The target is an SMI1/KNR4 family protein from Pseudomonadota.

Target sequence: MLRRRNGFYAFECALHVFPTHSSQQEIGIYDWNANALWRSGYKYMADGCFFFAEDVFGGQFCFKDGKVYIFDPEIGSLEYLADDIESWAKSILVDFDVLTGHPLAHQWQKQNGQLPAGKRLLPKVPFVLGGEFVLDNLYLADAVEGMKLRADIASQIRDLPDGAQIKFNVES

Starting minibinder sequence: MPARDPDALRDELAELFSRAGYLFGDPNIDPEEFAARDESSEESFARFVRVRRELAIARLARRLGGDPDAVRLAA

All structures and binding effects here are model predictions, so experiments might show something different.

## Design 1: A56Y

In what direction, if any, does A56Y move predicted binding to the target?

Downward, so the starting design remains the incumbent. In binder helix 3, A56 rests against target F127 and V128. Tyrosine keeps those neighbours, reaches target E74, I75 and F133, and hydrogen bonds to target D72, while binder A74 loses touch with target K167. The added contacts do not explain the decline, though the ring may be too bulky to sit comfortably here.

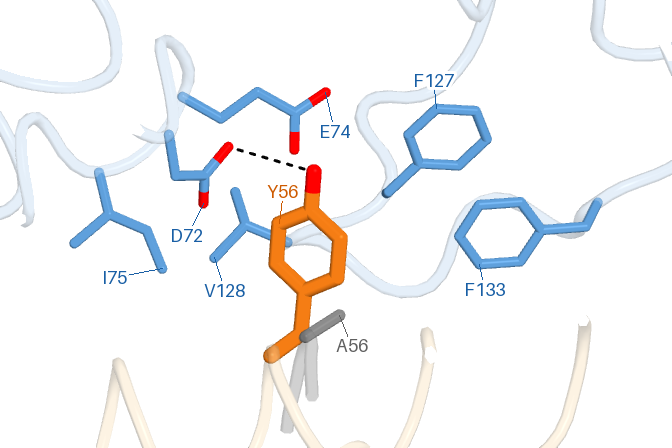
A56Y, with the old side chain in gray, the new one in orange, and target D72, E74, I75, F127, V128 and F133 in blue. Dashes in these pictures mark polar contacts in a single prediction; the text counts only contacts that most of the models share.

## Design 2: D38M

Should D38M be avoided?

No, it greatly boosts predicted binding, and this design becomes the incumbent. In binder helix 2, D38 touches only target H106. Methionine lies against target F11, E12, F96 and H102, and its backbone hydrogen bonds to H106. A flexible, nonpolar side chain probably suits this largely aromatic patch better than a short, charged one, and it also removes a negative charge near target E12.

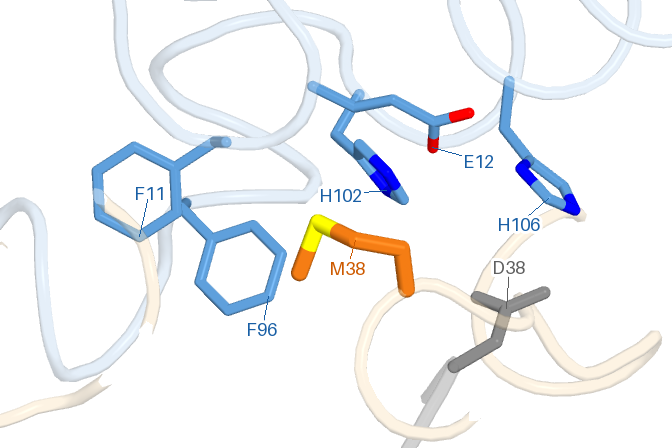
D38M beside target F11, E12, F96, H102 and H106.

## Design 3: F24I

After F24I, is the binder expected to attach better than the incumbent?

No, less well. F24 sits in a binder loop, pairs backbone to backbone with target Y9, and touches target Y9, C13 and Q114. Isoleucine keeps the Y9 interactions but trades C13 and Q114 for target A10 and E12. It seems to give up the ring's reach without offering any side-chain hydrogen bond in return.

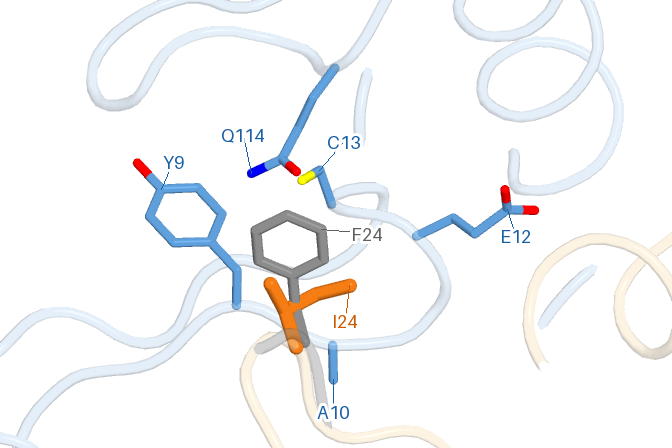
F24I with target Y9, A10, E12, C13 and Q114.

## Design 4: F24D

Does F24D strengthen or weaken the modelled complex?

It strengthens it, making F24D+D38M the incumbent. Like isoleucine, aspartate keeps the backbone pairing with target Y9 and sits against target Y9, A10 and E12. It also hydrogen bonds to the target backbone at F11, E12 and C13. A carboxylate is well suited to accepting bonds from a loop's backbone NH groups, which likely accounts for the gain. Elsewhere, binder F34 now meets target E12.

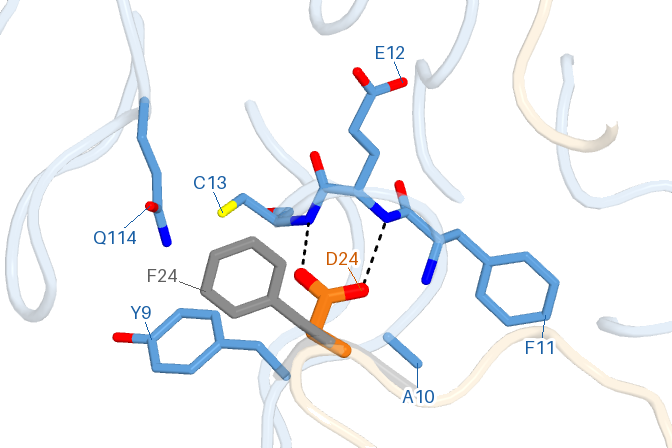
F24D with target Y9, A10, F11, E12, C13 and Q114.

## Design 5: M38S

Which way, if at all, does M38S shift computed binding?

Downward, so the incumbent keeps M38. Serine in this helix 2 position hydrogen bonds to target E12 and retains the backbone bond to target H106. However, it gives up methionine's packing against target F11, E12, F96 and H102, as well as a backbone bond to H102. The new polar link apparently cannot make up for leaving the aromatic patch uncovered.

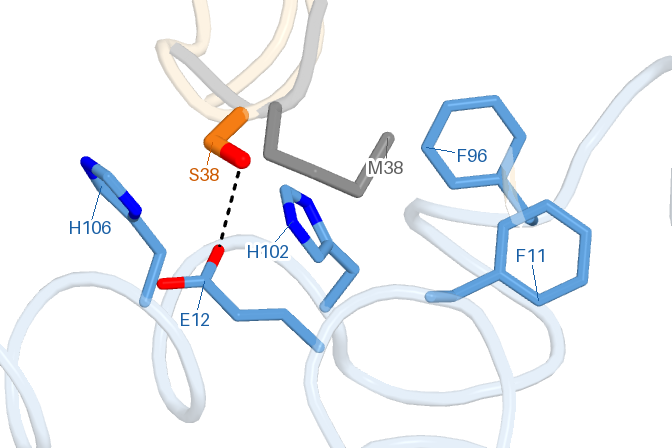
M38S near target F11, E12, F96, H102 and H106.

## Design 6: L64H

Is L64H a substitution to avoid?

Not necessarily; it is predicted to be neutral, and the incumbent stays. In binder helix 3, L64 nestles against target L160, A164 and I166 and shares a backbone hydrogen bond with target G163. Histidine touches target I157 instead, and binder L60 loses contact with target I157 and I166. That so much can shift without a clear cost suggests a tolerant part of the interface.

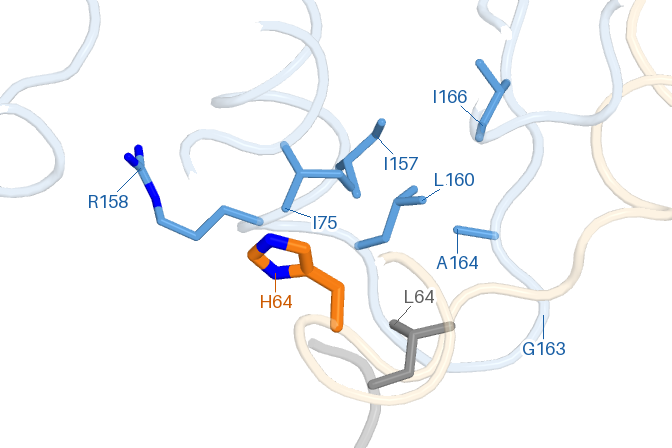
L64H with target residues including I157, L160, G163, A164 and I166.

## Design 7: D24A

With D24A, does the modelled binder hold the target better than before?

No, it holds less well, and D24 is retained. Alanine preserves the binder loop's backbone pairing and packing with target Y9. Its methyl group cannot hydrogen bond to the backbone of target F11, E12 and C13, and it no longer rests on target A10 or E12. Binder M38 also loses its backbone bonds to target H102 and H106. This supports the inference that aspartate helps through its own bonds, beyond simply being smaller than phenylalanine.

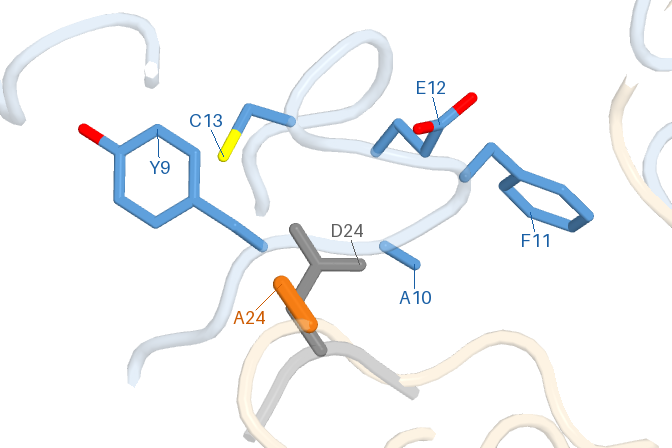
D24A beside target Y9, A10, F11, E12 and C13.

## Design 8: P2Y

Does P2Y make the predicted complex stronger or weaker?

Neither, so the incumbent is unchanged. P2, in the binder's N-terminal loop, leans on target F63, and tyrosine does the same. The larger ring and its hydroxyl find no further partner, which may be why they bring no advantage.

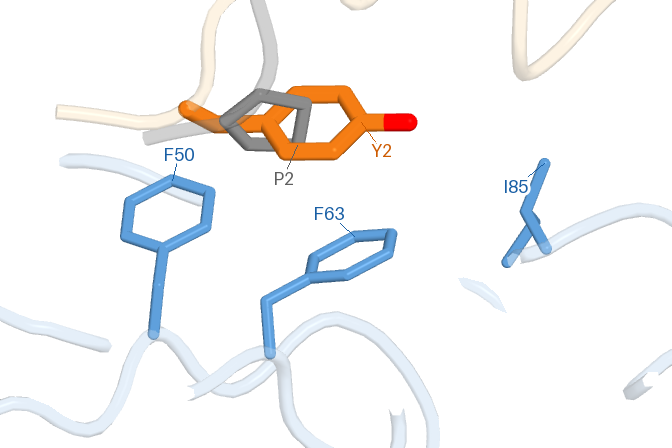
P2Y with target F50, F63 and I85.

## Design 9: L73D

In what direction, if any, is L73D expected to move binding?

In neither direction, and the substitution is not carried forward. L73 lies in a strand near the binder's C terminus and touches target F168, whereas aspartate has no lasting contact with the target. This nonpolar contact therefore appears to contribute little.

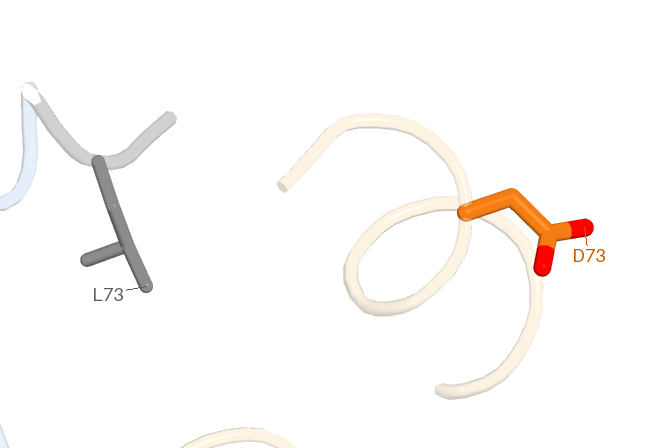
L73D, with the old binder laid onto the new pose and no target residue close enough to be drawn.

## Design 10: L73I

Should a designer steer clear of L73I?

Not necessarily; computed binding is about the same, and the incumbent stands. Isoleucine keeps this strand position nonpolar but meets target G130 in place of F168. As with aspartate, leaving F168 carries no evident penalty, so the position seems to accept quite different chemistries.

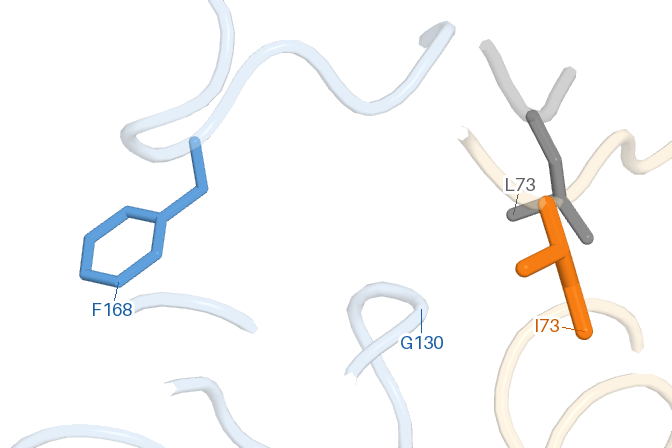
L73I near target G130 and F168.

## Design 11: D24S

Is the binder predicted to attach more firmly after D24S?

No, less firmly, so aspartate stays in the loop. Serine keeps the interactions with target Y9 and hydrogen bonds to the backbone of target E12 and C13. It lacks the bond to target F11 and the packing against target A10 and E12, and binder M38 again loses its backbone bonds to target H102 and H106. A neutral hydroxyl seems only a partial replacement for the carboxylate.

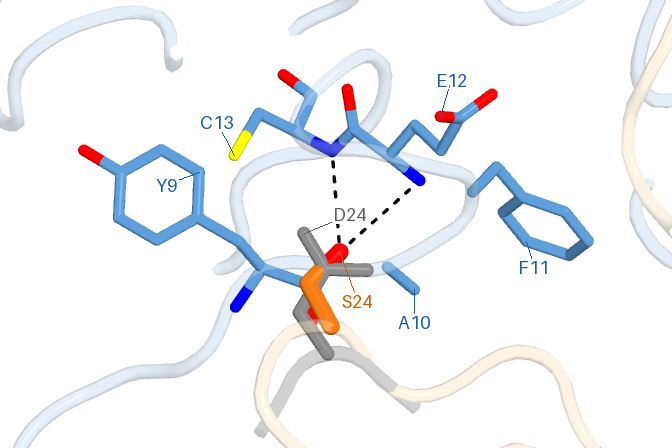
D24S with target Y9, A10, F11, E12 and C13.

## Design 12: F48I

Does F48I strengthen or weaken the computed complex?

It weakens it, and the incumbent keeps F48. From binder helix 3, the phenylalanine ring contacts target F57, G101, P103, L104 and F133. Isoleucine reaches only G101 and P103. Both side chains are hydrophobic, so size and shape probably decide the matter: the shorter, branched one misses the leucine and the aromatic rings of this target patch.

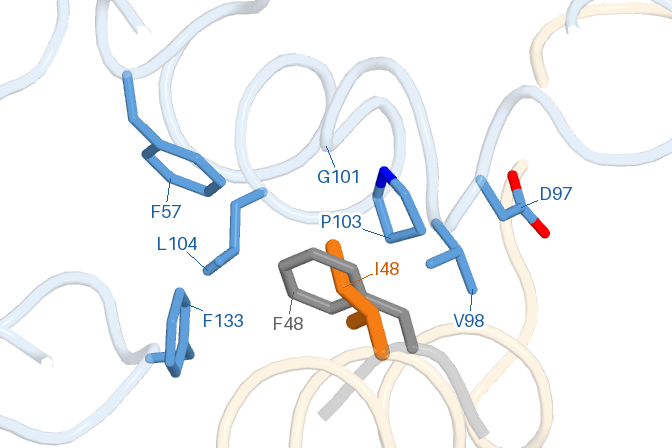
F48I with target residues including F57, G101, P103, L104 and F133.

## Design 13: L64F

Which way, if any, does L64F move modelled binding?

It stays put, as does the incumbent. Phenylalanine at this helix 3 position still touches target L160, but loses leucine's contacts with target A164 and I166 and the backbone bond to target G163. Together with the histidine variant, this suggests that the exact fit of binder residue 64 matters little.

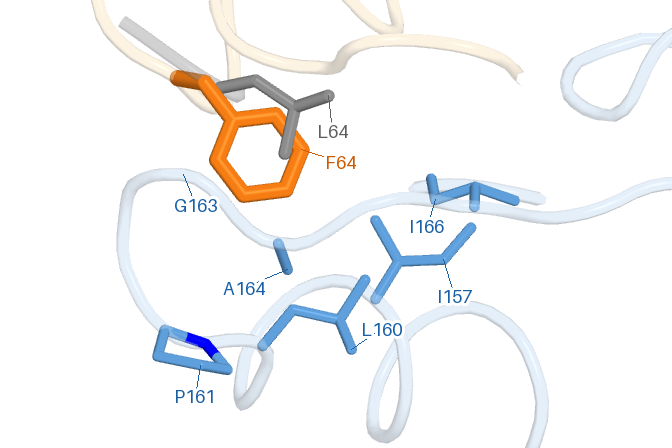
L64F beside target I157, L160, P161, G163, A164 and I166.

## Design 14: R4A

Is there reason to avoid R4A?

Not particularly; its predicted effect is neutral, and the incumbent remains. Binder R4, in the N-terminal loop, forms a salt bridge with target E86, while alanine finds no consistent partner. Charged groups on a loop can often be satisfied by water nearly as well as by each other, which could explain why the bridge is dispensable.

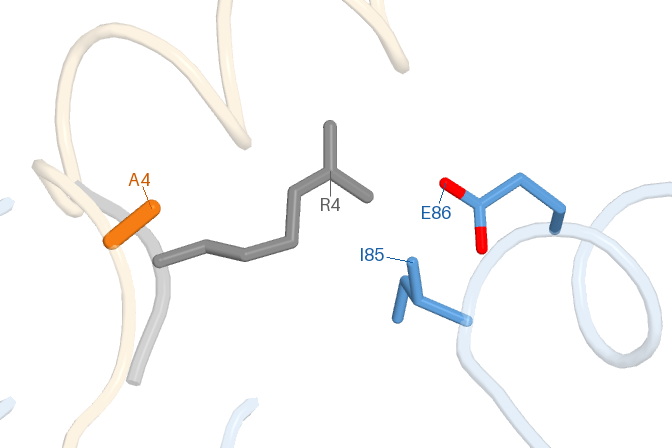
Binder substitution R4A near target I85 and E86.

## Design 15: L60H

After L60H, is the binder expected to grip the target better?

No, about as before, so the incumbent is kept. In binder helix 3, L60 lies against target V128, I157, I166 and F168. Histidine replaces that packing with a hydrogen bond to the V128 backbone. Nearby, binder R63 lets go of target R158, while binder A56 gains target F127 and binder R59 gains target I75. The gains may offset the losses, or this region may simply contribute little.

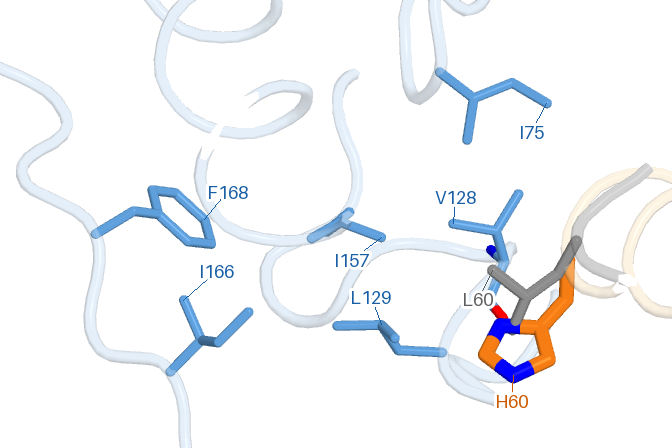
L60H with target I75, V128, L129, I157, I166 and F168.

## The binder and its target

The best design overall is F24D+D38M, which is predicted to bind far better than the start and has a confidently modelled interface.

Its sequence: MPARDPDALRDELAELFSRAGYLDGDPNIDPEEFAARMESSEESFARFVRVRRELAIARLARRLGGDPDAVRLAA

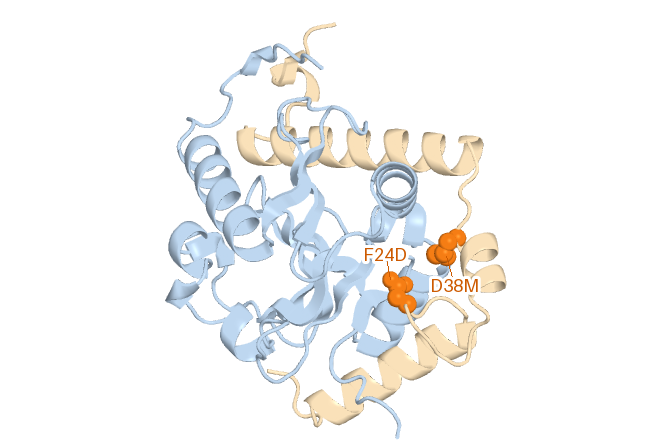
The whole F24D+D38M complex, with the target in pale blue, the binder in pale orange and the side chains that differ from the start as orange spheres.

The predictions depend most clearly on binder positions 38, 24 and 48. At 38 they favor a long, nonpolar side chain, methionine, over aspartate or serine to cover target F11, F96 and H102. At 24 they favor aspartate, whose carboxylate engages the backbone of target F11, E12 and C13, over phenylalanine, isoleucine, alanine or serine. At 48 they favor an aromatic ring that reaches target F57, L104 and F133.

The final model also places binder L13, F17 and Y22 on the hydrophobic surface around target F8, F11, W88 and L93. Binder R47, R52, R59 and R62 pair with acidic target residues. None of these positions is varied, so their importance is inferred from contacts alone. Binder positions 2, 4, 60, 64 and 73 tolerate the substitutions tried, with no clear predicted gain.

Overall, the predictions favor keeping alanine rather than a bulky tyrosine at binder position 56, and they disfavor a short polar residue at 38, loss of the carboxylate at 24, and isoleucine in place of the ring at 48.